An exposed β-strand poses a particular chemical problem: its backbone amides and carbonyls are already well served by water, and a binder must offer them something better while also accommodating the oily and charged side chains around them. The site considered here, on a RidA family protein from Actinomycetes, was such a strand, flanked by loops and a helix. The binder was an 82-residue minibinder. All structures and outcomes below came from computer prediction, and real molecules may behave differently.

Target sequence: MSTDQIATPLGPYSHAKVGGGLIYCAGQLALDPATSEPLTHLSAKEQTTVVLDNLRTVLDGFGATFDDVLRTTVYLARLDDYASMNEAYRAAFGQLRPARATIEVSALLGGLAVEIDAVAVAPKHGHNA

Starting binder: HLTPAEQAALVRIRELLAVRKRQRDADAKNGAPPGSPRLIVQEHPAEDDADATFTVFAGDRRVDLNAREFEIFLAALKEVNS

Folding the sequences together gives this model.
Amino acid sequence: MSTDQIATPLGPYSHAKVGGGLIYCAGQLALDPATSEPLTHLSAKEQTTVVLDNLRTVLDGFGATFDDVLRTTVYLARLDDYASMNEAYRAAFGQLRPARATIEVSALLGGLAVEIDAVAVAPKHGHNA
Amino acid sequence: HLTPAEQAALVRIRELLAVRKRQRDADAKNGAPPGSPRLIVQEHPAEDDADATFTVFAGDRRVDLNAREFEIFLAALKEVNS
């Protein structure tokens, strides 16, 4: 994570992997950062905020921001939550408009409402003045 | 109320949601794999003079919607999900 091309070594799987100038981010879920428990008591809007905060953290580890995101995929357990998800998503991305698909799936891990993955441009070199 | 174009979109939306319902009923009966897609929404973001548009898929059925028609779709979905 401290280099501009290395995925984080923090768990039994990678949160992201770099290749071909791109960062391929694993889907993020609303898990408690301290306990890893699914935060199923949160609304879809609240879960989306947690998910996007986690995604921002992963990107920060590569020196990337939401400006670098080219595409997101949003997975919803119920597409009824589209508007609620979109409120939190809009707050997080502001004026940024990555390509997006939203998919209603039969279930998400832990009985959660929202999962989001992303593809972003990897910084060529992480120098900062 | 709805414009003629919005009425036509609602008809296609209801046909698409019927496909989704049949798919969900079949999944319950046959034990479909978890995580199977039931609806796919692709948003085509607003650019220049054009508003955002949406494509919604269920099985082999697709519906192309403008932003207002997508709000109609979301309302129809909430109704059928009771």
């Amino acid at each position: 994570m401290s280099t501009d091309q290395i995925a984080t070594p923090l768990g039994p799987y990678s949160h992201a992997k770099v290749g071909g100038g791109l960062i391929y981010c694993a889907g993020q879920l609303a898990l408690d950062p301290a306990t890893s428990e699914p935060l199923t008591h949160l609304s879809a809007k609240e879960q989306t905020t947690v998910v996007l905060d986690n995604l921002r953290t992963v990107l920060d580890g590569f020196g990337a921001t939401f400006d670098d995101v080219l595409r997101t995929t949003v997975y919803l357990a119920r597409l009824d939550d589209y508007a609620s998800m979109n409120e939190a998503y809009r707050a997080a991305f502001g004026q940024l408009r990555p390509a997006r698909a939203t998919i209603e799936v039969s279930a998400l891990l832990g009985g959660l409402a929202v999962e989001i993955d992303a593809v972003a441009v990897a910084p060529k070199h992480g120098h900062n003045a | 109320h709805l414009t003629p174009a919005e009425q036509a979109a609602l008809v296609r939306i209801r046909e698409l949601l019927a496909v989704r319902k049949r798919q969900r009923d079949a999944d319950a009966k046959n034990g479909a794999p978890p995580g199977s897609p039931r609806l796919i929404v692709q948003e085509h973001p607003a650019e220049d003079d054009a508003d955002a548009t949406f494509t919604v898929f269920a099985g082999d059925r697709r519906v192309d919607l403008n932003a207002r028609e997508f709000e109609i779709f979301l309302a129809a979905l909430k109704e059928v999900n009771s």

In the starting model, the binder's first strand ran along the target's, with backbone hydrogen bonds from binder residues 38 to 43 to target E104, T102 and R100. The preceding loop reached target S106, the first helix supplied a salt bridge to target E104, and the second helix covered target L79 and Y82. Each mutant was compared with the template, meaning the best design up to that point, and was set aside unless it ranked higher.

Changing E to D at position 43, in the binder's strand, left predicted binding about the same. The shorter acid kept the hydrogen bond to target Y82 and both the salt bridge and backbone bond to R100. A few contacts appeared elsewhere and a backbone bond to target S106 was lost, with no net benefit.

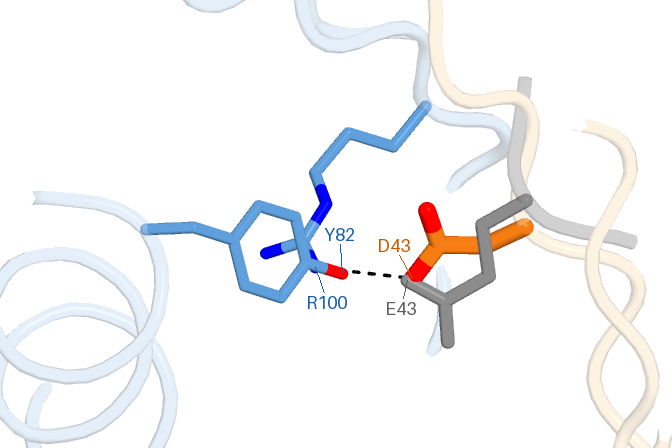
E to D at position 43 near target Y82 and R100, with the old side chain in gray, the new one in orange and target residues in blue. Here and below, any dashes link polar atoms that lie close in one sampled model; some don't hold up in repeat predictions, and the text doesn't count them.

The replacement of P with E at position 34, in the binder's loop, also ranked level with the template. Proline had only grazed target S106. Glutamate extended toward A107 and L108 but made no firm contact, perhaps because a carboxylate has little to offer those nonpolar side chains.

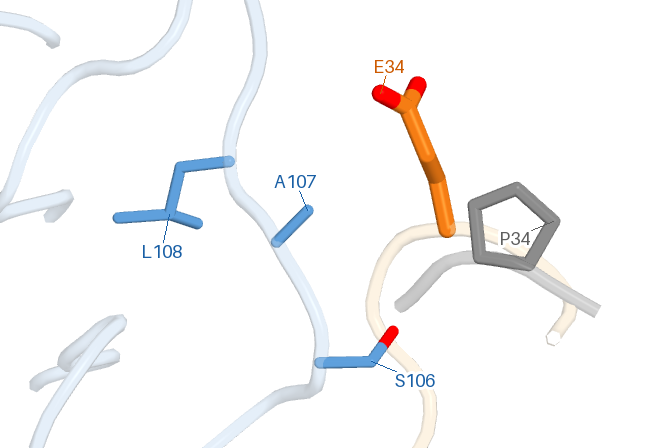
P to E at position 34, with target S106, A107 and L108.

L to V at position 77, in the second helix, made little difference to the ranking. Leucine had rested against target L79, whereas valine hardly reached it, and binder N81 stopped leaning on target D80. The design apparently could spare these contacts.

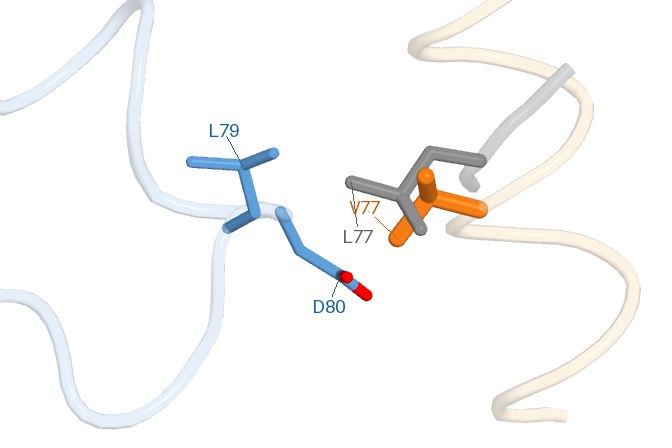
L to V at position 77, with target L79 and D80.

P to I at position 34 was predicted to strengthen binding. Where proline had brushed target S106, isoleucine settled against A107, L108 and L109. A branched hydrocarbon can shield such a patch from water, which probably explains why it helped where glutamate had not. This mutant became the template.

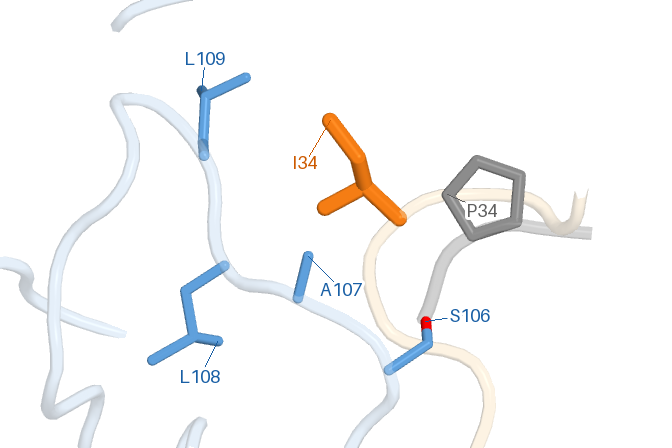
P to I at position 34, with target S106, A107, L108 and L109.

With E to W at position 43, the ranking hardly moved. Glutamate's hydrogen bonds to target Y82 and T102 disappeared, as did its salt bridge to R100. Tryptophan instead lay against target R97 and R100 and kept the backbone bond to R100. Aromatic rings pair well with arginine, so one kind of contact may have compensated for the other.

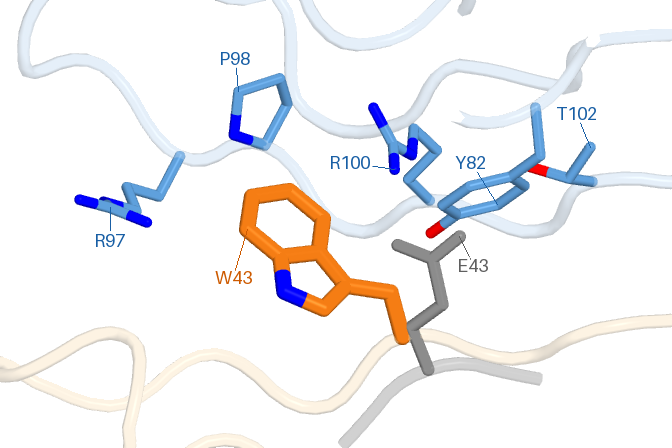
E to W at position 43, with target Y82, R97, R100 and T102.

S to H at position 36, in the loop, was predicted to leave binding essentially unchanged. Both residues bonded to target S106 through their backbone, an interaction that did not require the serine hydroxyl.

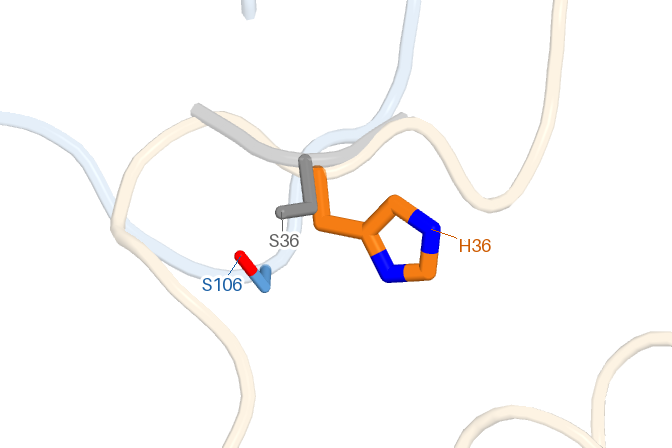
S to H at position 36, with target S106.

The mutant with R to Q at position 38, in the strand, ranked lower. Glutamine preserved the backbone bond to target E104 and the contacts with E104, V105 and S106, so these did not explain the drop. Losing a positive charge beside the acidic E104 was one possible cause.

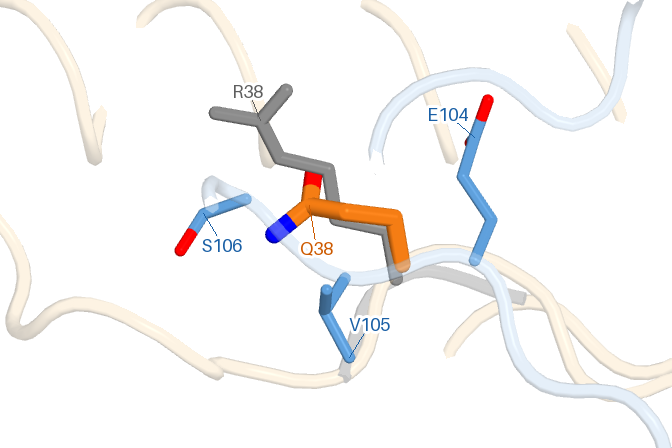
R to Q at position 38, with target E104, V105 and S106.

D to R at position 27, in the first helix, was predicted to weaken binding. Aspartate had been in marginal contact with target S106, and arginine found no lasting partner. Binder R38 actually gained a salt bridge to target E104 and hydrogen bonds to the backbone of A77 and V105. The contacts gave no clear reason for the decline.

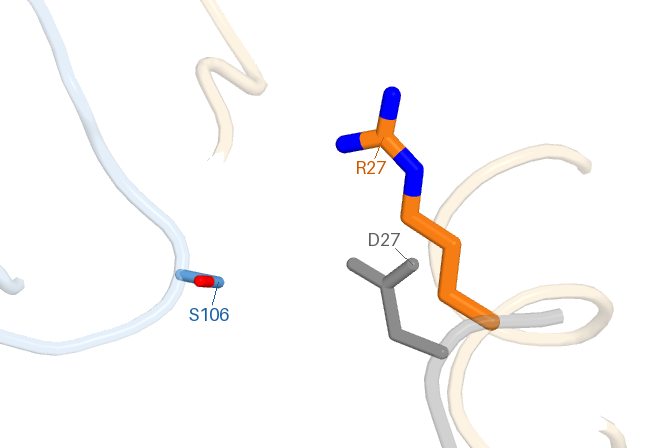
D to R at position 27, with target S106.

Replacing I with F at position 40, in the strand, lowered the ranking. Isoleucine had sat against target I103. Phenylalanine touched both I103 and A101, and binder L77 gained contact with target D80, yet the added contact did not pay. The β-branched isoleucine may simply have suited the strand better.

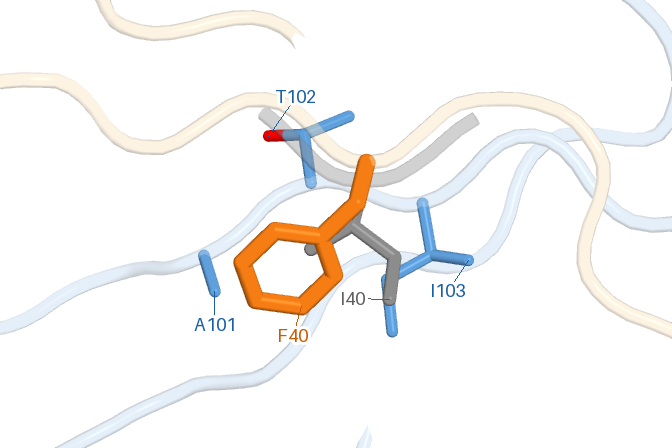
I to F at position 40, with target A101, T102 and I103.

S to L at position 36 was predicted to weaken binding greatly. Serine had anchored the loop to target S106, but with leucine the binder could no longer be placed reliably, leaving no contacts to compare. Since histidine had been tolerated, size alone was an unlikely cause. The position may have needed a polar side chain.

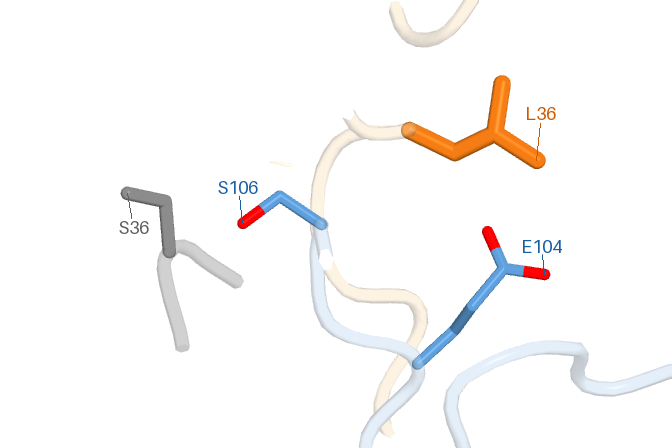
S to L at position 36, laid onto the template's pose, with target E104 and S106.

F to D at position 70, in the second helix, ranked far lower. Phenylalanine had pressed against target Y82, while aspartate held no steady contact. Binder L39 also lost side-chain contact with target E104, and V41 with L79. Putting a charge in place of the aromatic ring probably unsettled the wider hydrophobic cluster.

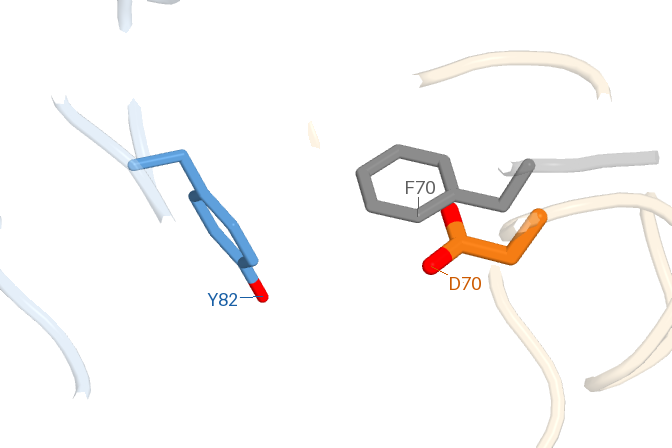
F to D at position 70, with target Y82.

Two replacements together, Q to E at position 42 in the strand and A to G at position 46 in the following loop, ranked higher. Glutamine had skimmed target R100 and A101, glutamate skimmed only R100, and neither residue at 46 held on to the target. An acid near target arginines might have helped, as might a more flexible loop, but neither replacement was tested alone. Both entered the template.

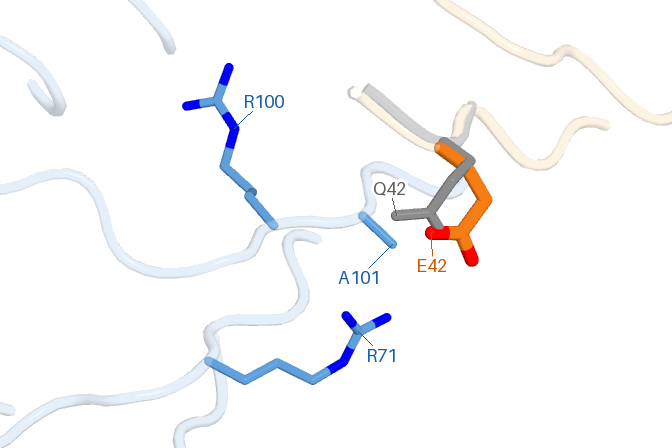
Q to E at position 42, with target R71, R100 and A101.

G to Y at position 35, in the loop beside I34, was predicted to strengthen binding. Tyrosine kept glycine's backbone bonds to target S106 and A107, and added contact with L108, L109 and E115, along with hydrogen bonds to E115 and the L109 backbone. Binder I34 gave up its contact with L108. A ring tipped with a hydroxyl seemed well matched to this mixed nonpolar and polar surface, and the replacement was carried forward.

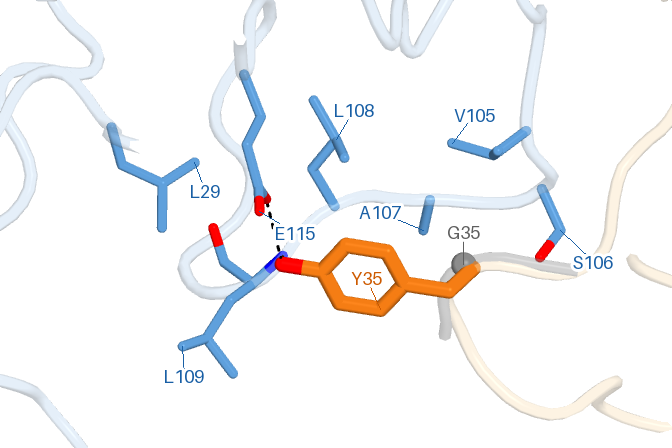
G to Y at position 35, with target S106, A107, L108, L109 and E115.

R to Y at position 20, in the first helix, ranked far higher. Arginine's salt bridge to target E104 gave way to a tyrosine that both hydrogen-bonded to that glutamate and lay against it. Binder R38 took over the salt bridge, E42 formed one with target R71, and E43 gained a backbone bond to R100, while L39 lost side-chain contact with E104. The gain may therefore have reflected better seating of the whole strand. This became the template.

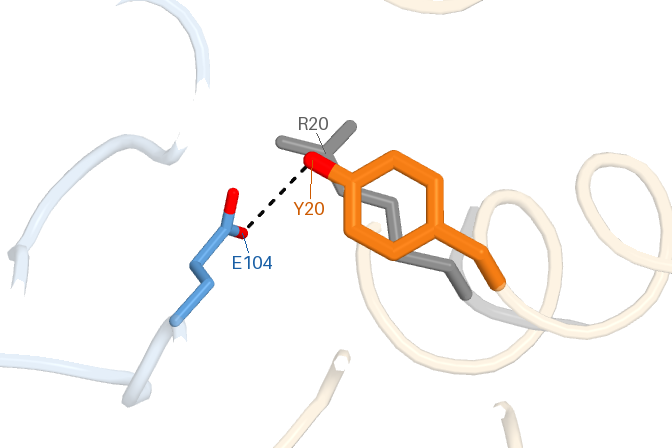
R to Y at position 20, with target E104.

Combining L to N at position 39 with E to Y at position 43 was predicted to weaken binding sharply. Both strand positions kept their backbone bonds, but asparagine lost leucine's contact with target L79, and tyrosine lost glutamate's side-chain interactions with Y82, T102 and R100. The salt bridge from binder E42 to target R71 also went. The earlier tolerance of tryptophan at 43 cast some suspicion on position 39, though the two effects could not be separated.

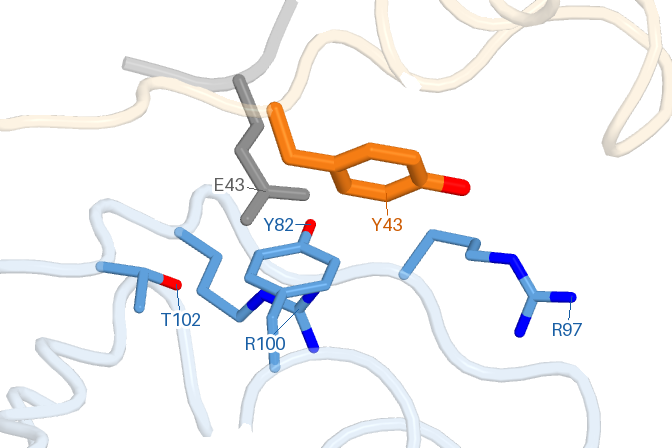
E to Y at position 43, with target Y82, R97, R100 and T102.

On its own, L to W at position 39 ranked far lower. Tryptophan retained the contact with target L79 and the backbone bond to E104, but it also pressed against E104, while binder Y20 no longer did. The large ring may have crowded the tyrosine out.

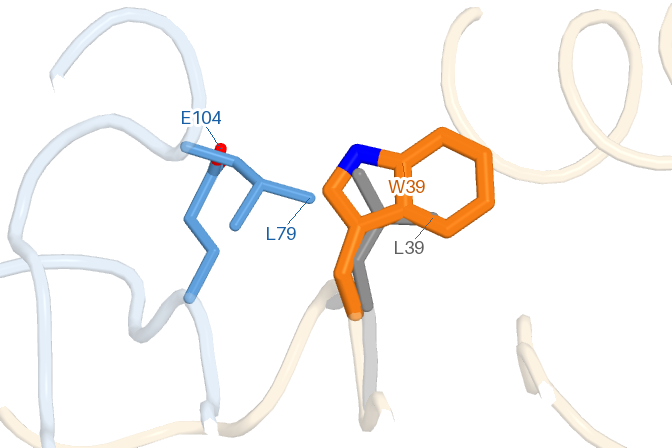
L to W at position 39, with target L79 and E104.

A large loss of predicted binding followed V to F at position 41, also in the strand. Valine had touched target T102 and bonded to its backbone. Phenylalanine did the same and reached L79 and Y82, but binder F73 lost its hold on L79. The new ring probably competed for space that the binder's helix already filled.

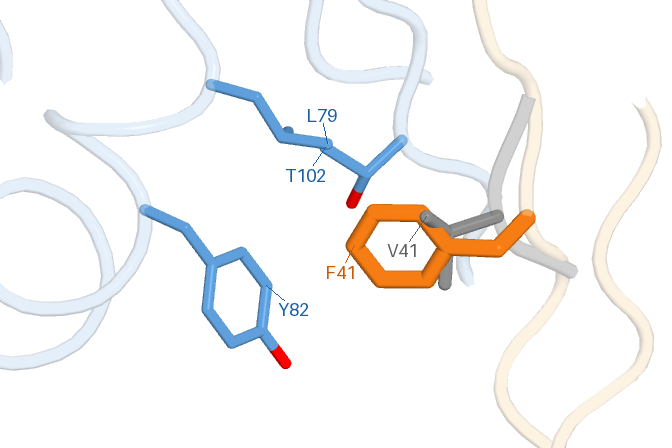
V to F at position 41, with target L79, Y82 and T102.

The mutant pairing A to V at position 32 with I to L at position 34 ranked about level with the template. Valine, like alanine, only brushed target S106, and leucine, like isoleucine, lay against A107 and L109. Binder R38 lost contact with S106, but the loop otherwise met the target much as before.

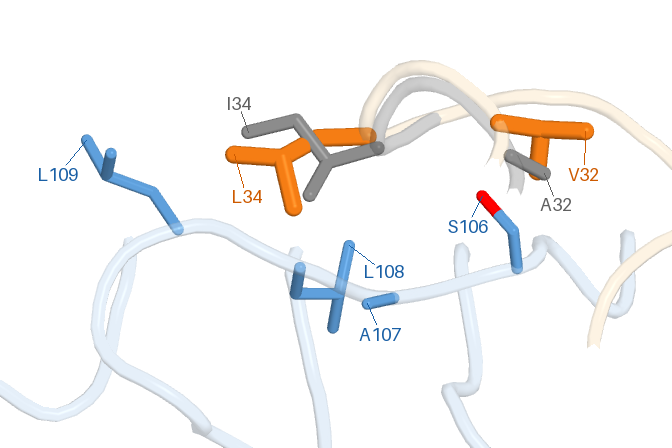
I to L at position 34 and A to V at position 32, with target S106, A107, L108 and L109.

The best design overall carried R to Y at position 20, P to I at 34, G to Y at 35, Q to E at 42 and A to G at 46. It ranked far higher than the starting binder, and its interface was predicted with confidence.

Final binder: HLTPAEQAALVRIRELLAVYKRQRDADAKNGAPIYSPRLIVEEHPGEDDADATFTVFAGDRRVDLNAREFEIFLAALKEVNS

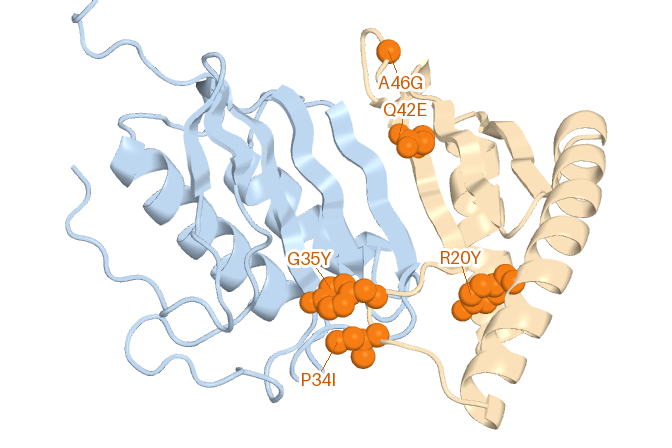
The whole final complex, with the target in pale blue, the binder in pale orange and side chains that differ from the start as orange spheres.

The predictions favored a binder that paired its strand with target R100 to E104 and kept that strand's nonpolar side chains modest: L at binder position 39, I at 40 and V at 41. Aromatic replacements ranked lower at all three, despite touching more of the target. Rings were favored off the strand, with Y20 against target E104, Y35 reaching L108, L109 and E115, and F70 against Y82. Position 34 did best with an aliphatic side chain beside target A107 and L109.

Among the polar positions, the models preferred arginine to glutamine at binder position 38, near target E104, and accepted serine or histidine at 36. The acid at 42, facing target R71, was favored only as tested with glycine at 46, while positions 43 and 77 allowed some latitude. Besides bulk in the middle of the strand, the choices to avoid on these predictions were leucine at 36, arginine at 27, aspartate at 70, and asparagine at 39 combined with tyrosine at 43.